# Recognizing the Loops and Helices of a PIN Domain with an Antibody Fv

A surface that mixes carboxylates, exposed backbone and hydrophobic side chains poses a difficult problem for a binder, which must cover the nonpolar groups while replacing the water it strips from the polar ones. Such a site, on a PIN domain-containing protein from Cyanobacteriota, was the target of an antibody Fv. All structures and effects described here were computed, and none was confirmed by experiment.

Target sequence: MIGLDTNILVRYLTQDDEQQWQQAVALIKQNQPCFIANIVLCELVWVLKGGNYGFPKDEIINTLEAMLHSSAFEFENRSTVYQALKRYKQGSADFSDYLIGAIGHQGGCTQTVSFDRKLKNEKGFRCLE

Starting Fv: VH: QVQLQESGPGLVKPSETLSLTCTVSGFSKKFRNWHWVRQAPGKGLEWLGVIRSRGKASYNTPFTSRLTISVDTSKNQFSLKLSSVTAADTAVYYCARQVVLVIVHWGQGTLVTVSS VL: EIVLTQSPDFQSVTPKEKVTITCRASQSVGEMLHWYQQKPDQSPKLLIKHRPLRISGIPSRFSGSGSGTDFTLTINSLEAEDAATYYCQQYVSVPRTFGQGTKLEIK

Modelled complex:
């Protein structure tokens, strides 16, 4: 089983470079399932939201759902990604914030503390002033 | 919502160049893959090509010698030029925007008739 | 080039019936098969992406299944508004290809 870097995923998902996209497709088809680290997933979301791609929230959600339902990918922890996505759909904070919270909870944390006011009403988070 | 609108002449003479423009509205971010797809009357969908936000285009094999797709990001427009047209190029032409792996947003389509 | 072959080309159906449309790829497309609906004089509309995922707002009577080379679109209780032509589409390689279409008409 091989792990995928963020750049491989970006080429695979966006198809913005035909040669690199075809290389990524071949790699993924030949090595299923491919491992997706939590860090890679967070970086992917940042890259897709960034000025180069400018994906709005609904397109980020669609991308993550497609990955979660694909047999091509083995996630570091699928249940934490699923829970983070569920909360991201309903909340206003960044996907990475919800993933941080989900990972912390699985690790035995009673809450996650943040300065991000978007988390102040989110269960499991404590927002500092 | 993202909206796409094709524009250009509805009638083109044989051997001339078919030229269409797609204007994109309701979307402020710049990256996307932009497609042209056509449909001859009573026939199925035929993918013509795509231009990527990095400016590189890919074309369906039969069209590589006569099709050019270009983008003007300052105007939120992309264009199709198809040279040396014949009656077989009579079709409804759609512009479309790709999201991730899927062509999602389609224009209304514009009929182009190739006739003398 | 990956050829997509749909079956049937045409079907006349009665409302409330279950309808099954198949799409066969000449090479494996993995899970990368999408379904479009096109009503007369309209542009295509995405129904199902990544073969099982319905697009938001698409009725639950539509479902997609399959992987590799064999895919199915199912309409479990056909409604009159479902009269349209349906296309499968692969997005794995260049050129990107559509199936030839399946036209559904209401009796």
């Amino acid at each position: 089983m091989i792990g995928l870097d963020t750049n491989i995923l970006v080429r695979y998902l966006t198809q913005d470079d035909e040669q690199q996209w075809q290389q990524a497709v071949a790699l993924i088809k030949q090595n299923q399932p491919c491992f997706i680290a939590n860090i890679v997933l967070c970086e992917l979301v940042w890259v897709l939201k960034g000025g180069n791609y400018g994906f709005p929230k609904d397109e980020i959600i669609n991308t993550l759902e497609a990955m979660l339902h694909s047999s091509a990918f083995e996630f570091e922890n699928r249940s934490t990604v699923y829970q983070a996505l569920k909360r991201y759909k309903q909340g206003s904070a960044d996907f990475s914030d919800y993933l941080i919270g989900a990972i912390g909870h699985q690790g035995g944390c009673t809450q996650t503390v943040s300065f991000d006011r978007k988390l102040k009403n989110e269960k499991g988070f404590r927002c500092l002033e | 919502q993202v909206q796409l609108q094709e524009s250009g002449p509805g009638l083109v003479k044989p051997s001339e160049t078919l030229s269409l423009t797609c204007t994109v509205s309701g979307f402020s971010k710049k990256f996307r893959n932009w497609h042209w797809v056509r449909q001859a009357p009573g026939k199925g969908l035929e993918w013509l090509g795509v231009i990527r936000s990095r400016g590189k285009a890919s074309y369906n094999t039969p069209f590589t010698s006569r099709l050019t797709i270009s983008v003007d990001t300052s105007k939120n427009q992309f264009s199709l030029k198809l040279s040396s047209v014949t009656a077989a190029d009579t079709a409804v032409y759609y512009c479309a925007r790709q999201v991730v792996l899927v062509i999602v947003h389609w224009g209304q389509g514009t009929l182009v008739t190739v006739s003398s | 080039e990956i050829v997509l072959t749909q079956s049937p080309d045409f079907q006349s159906v009665t409302p409330k019936e279950k309808v099954t449309i198949t799409c066969r790829a000449s090479q494996s497309v993995g899970e990368m098969l999408h379904w479009y609906q096109q009503k007369p004089d309209q542009s295509p509309k995405l129904l199902i992406k990544h073969r099982p995922l319905r697009i938001s707002g698409i009725p639950s009577r539509f479902s997609g299944s399959g992987s590799g080379t064999d895919f199915t679109l199912t309409i479990n209780s056909l409604e009159a508004e479902d009269a349209a032509t349906y296309y499968c589409q692969q997005y794995v390689s260049v050129p990107r290809t559509f199936g030839q279409g399946t036209k559904l008409e209401i009796k």

Binder residues carry the prefix VH or VL, and unprefixed residues belong to the target. Numbering is sequential along each chain. The starting Fv served as the first lead.

## The H69 helix and the Y53 loop

The first variant, VL L53F, replaced a leucine that rested against H69. Predicted binding was unchanged. The phenylalanine met the same histidine, and its ring apparently added little.

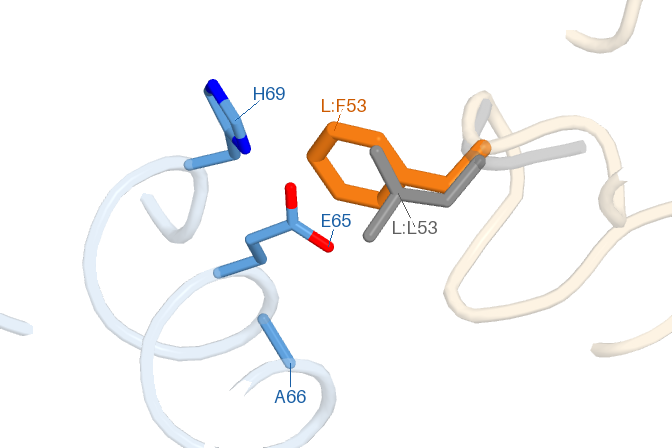
VL L53F near E65, A66 and H69, with the old side chain gray, the new one orange and target residues blue. Throughout, dashed lines are the polar contacts of just the one model drawn; a bond that most other predictions lack is treated as absent in the text.

VL L53F was next paired with VH F31L, at a phenylalanine lying against Y53. The pair was predicted to be tolerated. VL F53 again met H69, while VH L31 touched N52 and Y53 and formed a main-chain hydrogen bond with N52.

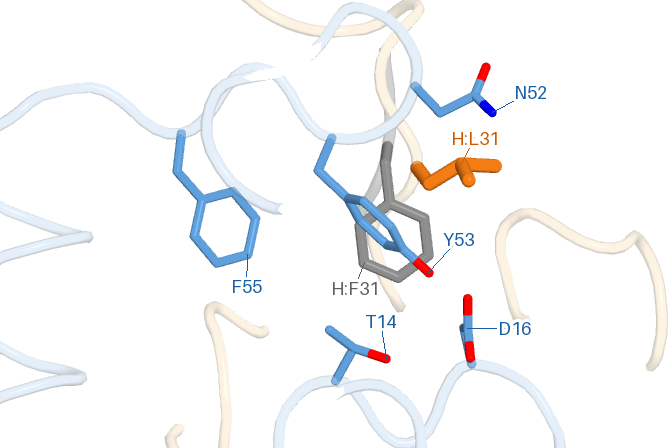
VH F31L with target N52, Y53 and F55.

VH F31H alone exchanged that same partner of Y53 for a polar ring. Its computed effect was neutral. The histidine gave up Y53 and hydrogen-bonded to the N52 backbone, suggesting that aromatic packing here was replaceable.

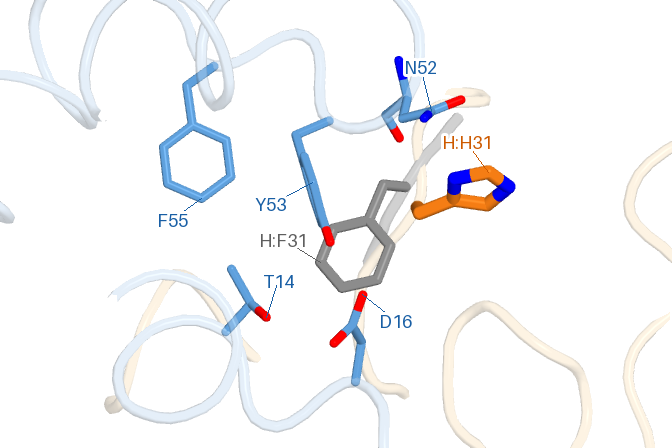
VH F31H with target N52, Y53 and F55.

## The acidic D16–E18 stretch and its surroundings

VH R52A removed an arginine that bonded to the Q15 backbone and formed a salt bridge with E18, while VL Y91T replaced a tyrosine that grazed Q15 and W21. Together they were predicted to weaken binding. The alanine touched only D16, and VH S58 lost its hydrogen bond to E18, although VL R96 took up a salt bridge there. A disturbed polar network was a plausible cause, but either mutation could have been responsible.

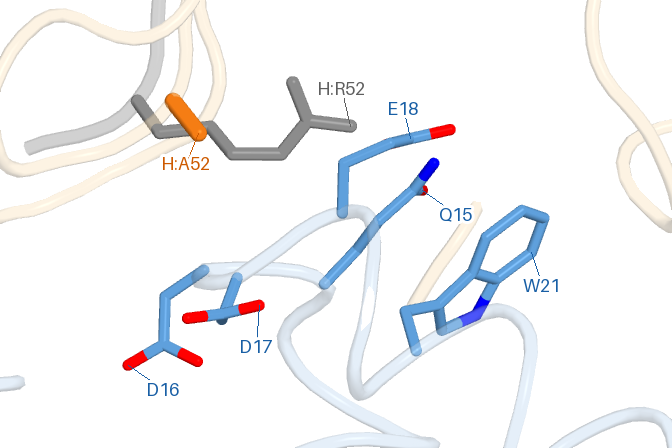
VH R52A beside target Q15, D16 and E18.

VH F31K, at the Y53 contact, came with VH L101Q, at a leucine nestled against Y12, L13 and Q15. Predicted binding was improved, and this variant became the current lead. The lysine kept Y53 and bonded to N52 through its main chain, while the glutamine retained only L13. VH R32 gained a hydrogen bond to the G54 backbone, and VH R97 lost its salt bridge with E59. Closer pairing with the loop backbone may have helped, but neither mutation was tested alone.

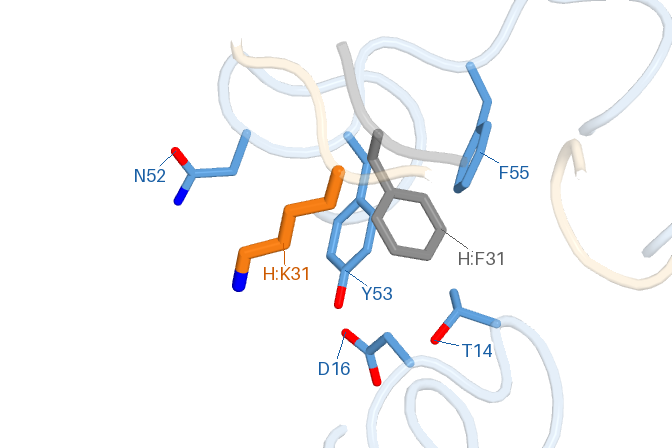
VH F31K with target D16, N52 and Y53.

VL E31D shortened a glutamate that hydrogen-bonded to S70. This made no appreciable difference to predicted binding. Aspartate still reached S70 and also bonded to the S71 backbone, so either length seemed adequate.

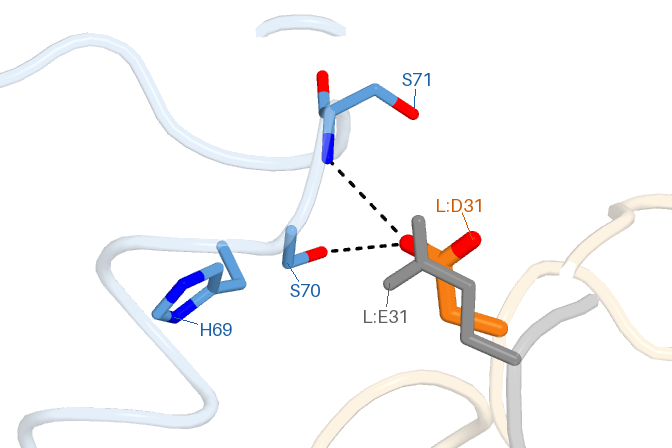
VL E31D beside target H69, S70 and S71.

VL E31R reversed the charge of that S70 partner, and VH V99E made a valine lying against F55 and E59 acidic. The combination was predicted to be tolerated. The arginine settled against H69, and the glutamate kept both of the valine's neighbors. The contacts did not explain why an acid beside E59 carried no net cost.

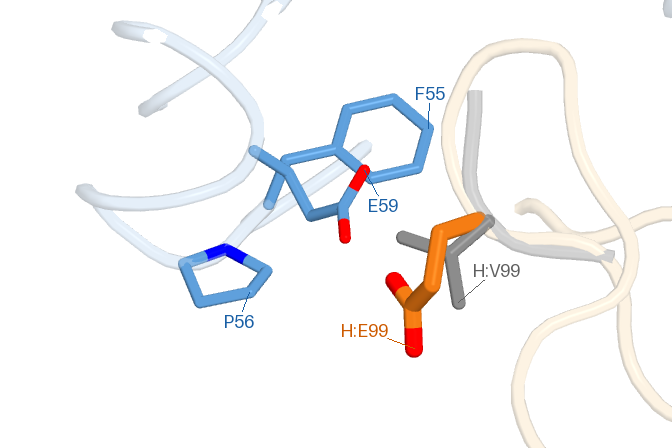
VH V99E near target F55, P56 and E59.

VH R52N replaced the arginine paired with E18, and VL L53G removed a side chain that now lay on E65 and A66. Predicted binding held steady. The asparagine hydrogen-bonded to the D16 backbone, and the glycine made no lasting contact. Neither that salt bridge nor the leucine's packing therefore appeared essential.

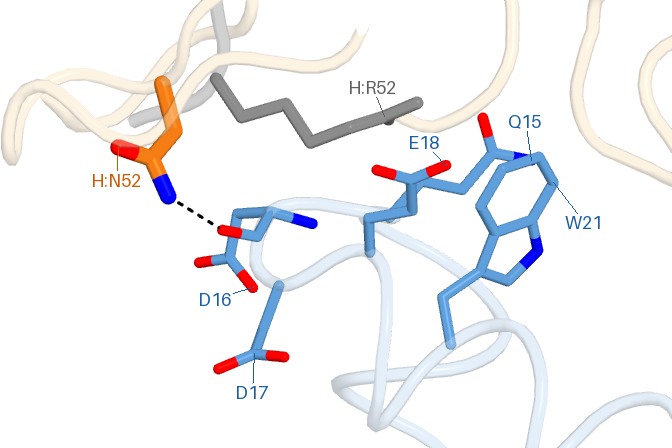
VH R52N beside target Q15, D16 and E18.

VH K56E reversed the charge of a lysine with no persistent target contact. The mutation was computed to be favorable and was carried forward. The glutamate hydrogen-bonded to the E18 backbone, despite sitting near the carboxylates of D17 and E18. A backbone amide can donate a hydrogen bond even within an acidic patch, and that bond may have outweighed the repulsion.

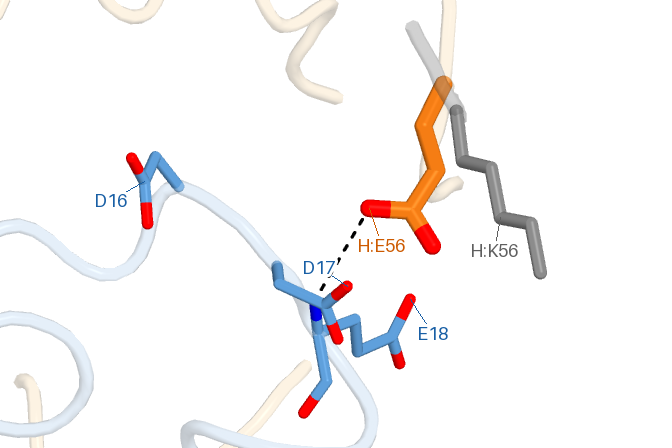
VH K56E beside target D16, D17 and E18.

VH K30S shortened a lysine that bonded to the G51 backbone and lay along G51, N52 and Y53, while VH R54S removed a salt bridge to D17. Predicted binding was reduced. The serines only brushed N52 and D16, respectively, and were probably too short to replace the lost contacts.

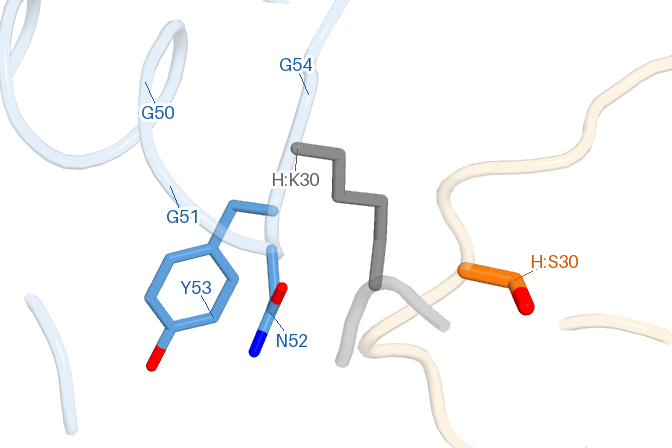
VH K30S along the target loop from G50 to G54.

## The L13–Q15 segment and the W21 helix

VH Q98S altered a hydrogen-bond partner of Q15, and VH V100L enlarged a valine touching L13 and F55. The computed result was neutral. The leucine additionally reached L48 and E59, whereas the serine lost hold of the target, so added packing may have offset a lost bond.

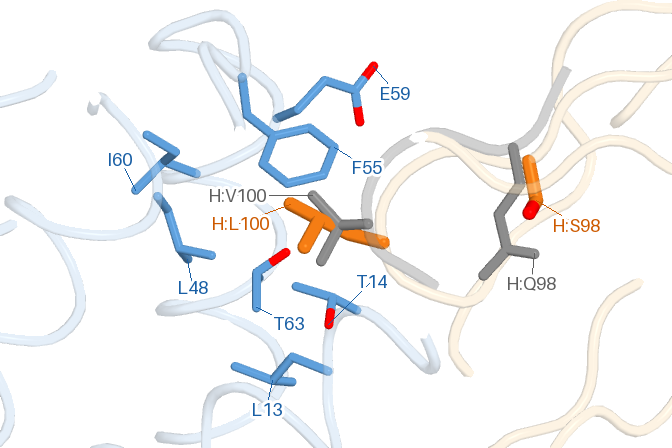
VH V100L and VH Q98S with target L13, L48, F55 and E59.

VL Y91R and VL S93R replaced residues that only skimmed the target, the first at Q15 and W21, the second at W21 and Q22. This variant was predicted to be severely damaging. Neither arginine gained a firm contact, and VL E31 lost its hydrogen bond to S70. Crowding bulky cations together without acidic partners may have been costly, though the contacts hardly explained so large an effect.

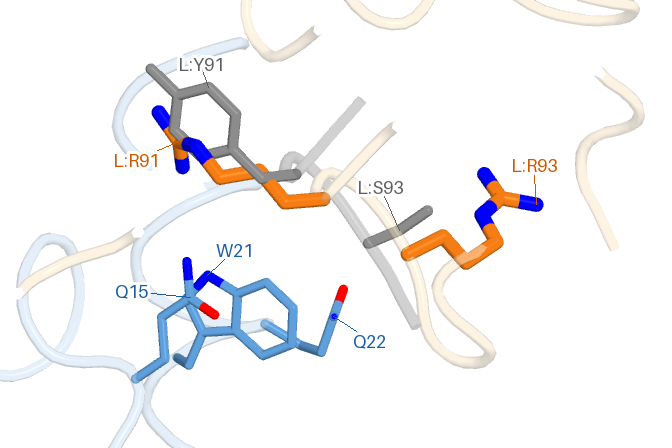
VL Y91R and VL S93R near target Q15, W21 and Q22.

VL Y91R was then combined with VL S28N, at a serine in glancing contact with K29. Predicted binding matched that of the current lead. The arginine leaned on Q15, and the asparagine's backbone bonded to K29. By inference, the preceding loss arose from VL S93R or from the arginines together.

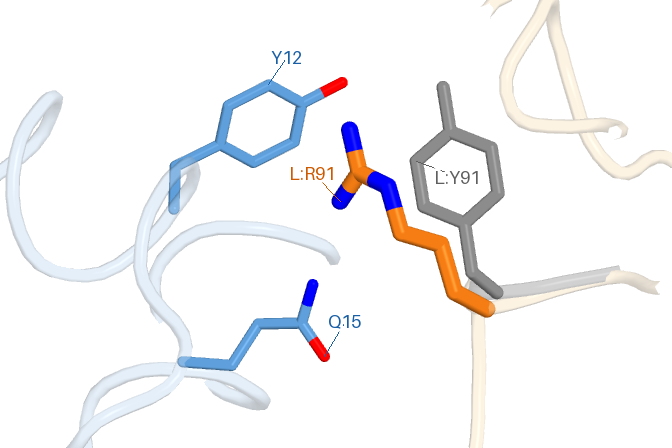
VL Y91R with target Y12 and Q15.

VL E31D, at the glutamate now bonded to S70 and S71, returned alongside VL V94S, at a valine touching E18 and W21. The pair was predicted to strengthen binding, and both mutations entered the current lead. The aspartate simply rested against S70, while the serine kept W21 and hydrogen-bonded to E18. Because VL E31D alone had been neutral in an earlier lead, the likelier cause was the hydroxyl, a more suitable neighbor for a carboxylate than a methyl group.

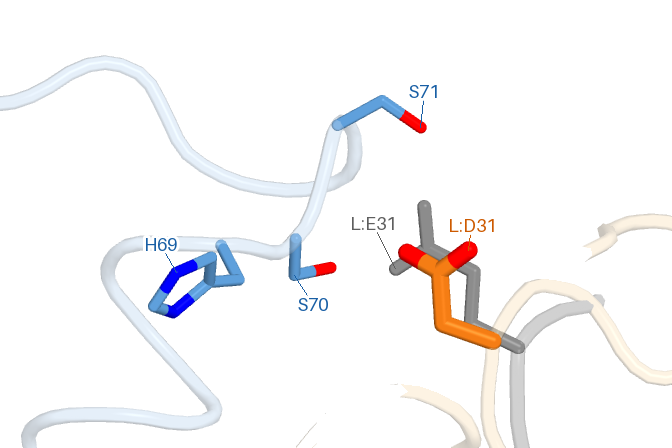
VL E31D with target H69, S70 and S71.

## The carboxylates of D17 and E59

VH R54T removed the arginine that formed a salt bridge with D17. It was predicted to be tolerated, but was not retained. The threonine made no stable contact, suggesting that the ion pair contributed little and that the earlier double-serine loss owed more to VH K30S.

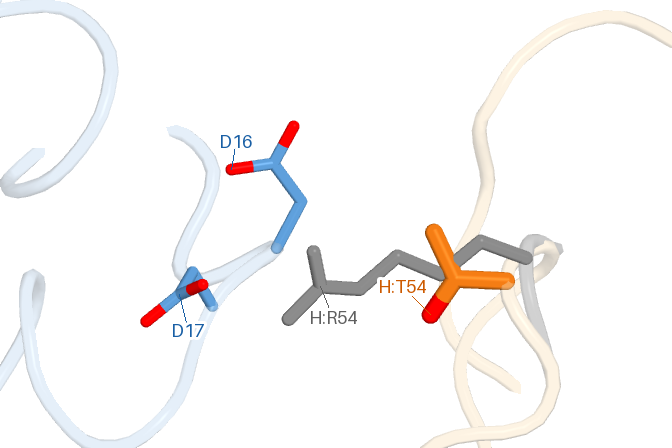
VH R54T beside target D16 and D17.

VH V104R replaced a valine that scarcely reached E59, and VL H50V replaced a histidine lying on A66. The variant was predicted to be advantageous and became the current lead. The arginine formed a salt bridge with E59, while VL K49 lost its own, and VL V50 had no steady partner. A guanidinium may have suited E59 better, although the two mutations were not separated.

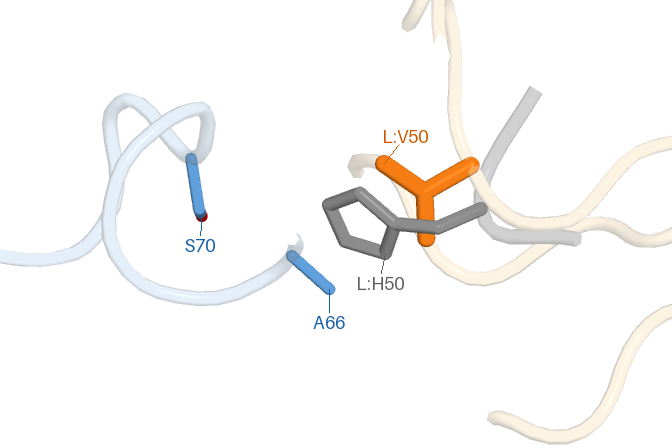
VL H50V near target A66 and S70.

## The assembled interface

This last variant was the best overall, with predicted binding greatly improved over the start. It carried VH F31K, VH K56E, VH L101Q and VH V104R, together with VL E31D, VL H50V and VL V94S.

Final Fv: VH: QVQLQESGPGLVKPSETLSLTCTVSGFSKKKRNWHWVRQAPGKGLEWLGVIRSRGEASYNTPFTSRLTISVDTSKNQFSLKLSSVTAADTAVYYCARQVVQVIRHWGQGTLVTVSS VL: EIVLTQSPDFQSVTPKEKVTITCRASQSVGDMLHWYQQKPDQSPKLLIKVRPLRISGIPSRFSGSGSGTDFTLTINSLEAEDAATYYCQQYVSSPRTFGQGTKLEIK

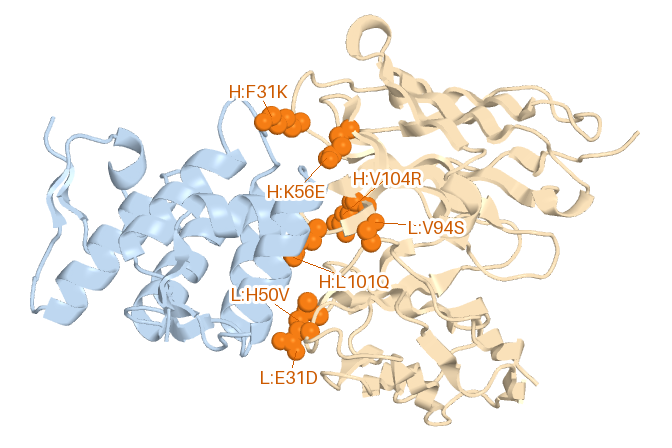
The final complex, with the target pale blue, the binder pale orange and side chains that differ from the start as orange spheres.

The predictions favored a binder that satisfied the target's exposed backbone. Long side chains at VH K30, VH K31 and VH R32 followed the G51–F55 loop, while VH N33, VH R52 and VH E56 bonded to the main chain between T14 and E18. Nonpolar packing came from VH V99 and VH V100 around F55 and L13, and from VL M32 on Y12, with a polar glutamine accommodated at VH 101. The favored designs also offered E18 a small hydrogen-bond donor at VL 94 and E59 an arginine at VH 104, though each arrived with a second mutation.

The predictions disfavored paired arginines at VL 91 and VL 93 most strongly, and also disfavored shortening VH K30 together with VH R54, or VH R52 together with VL Y91. Charge matching alone was a poor guide along the acidic stretch, where a salt bridge could be given up without predicted loss and a glutamate that reached the backbone was preferred to a lysine with no partner.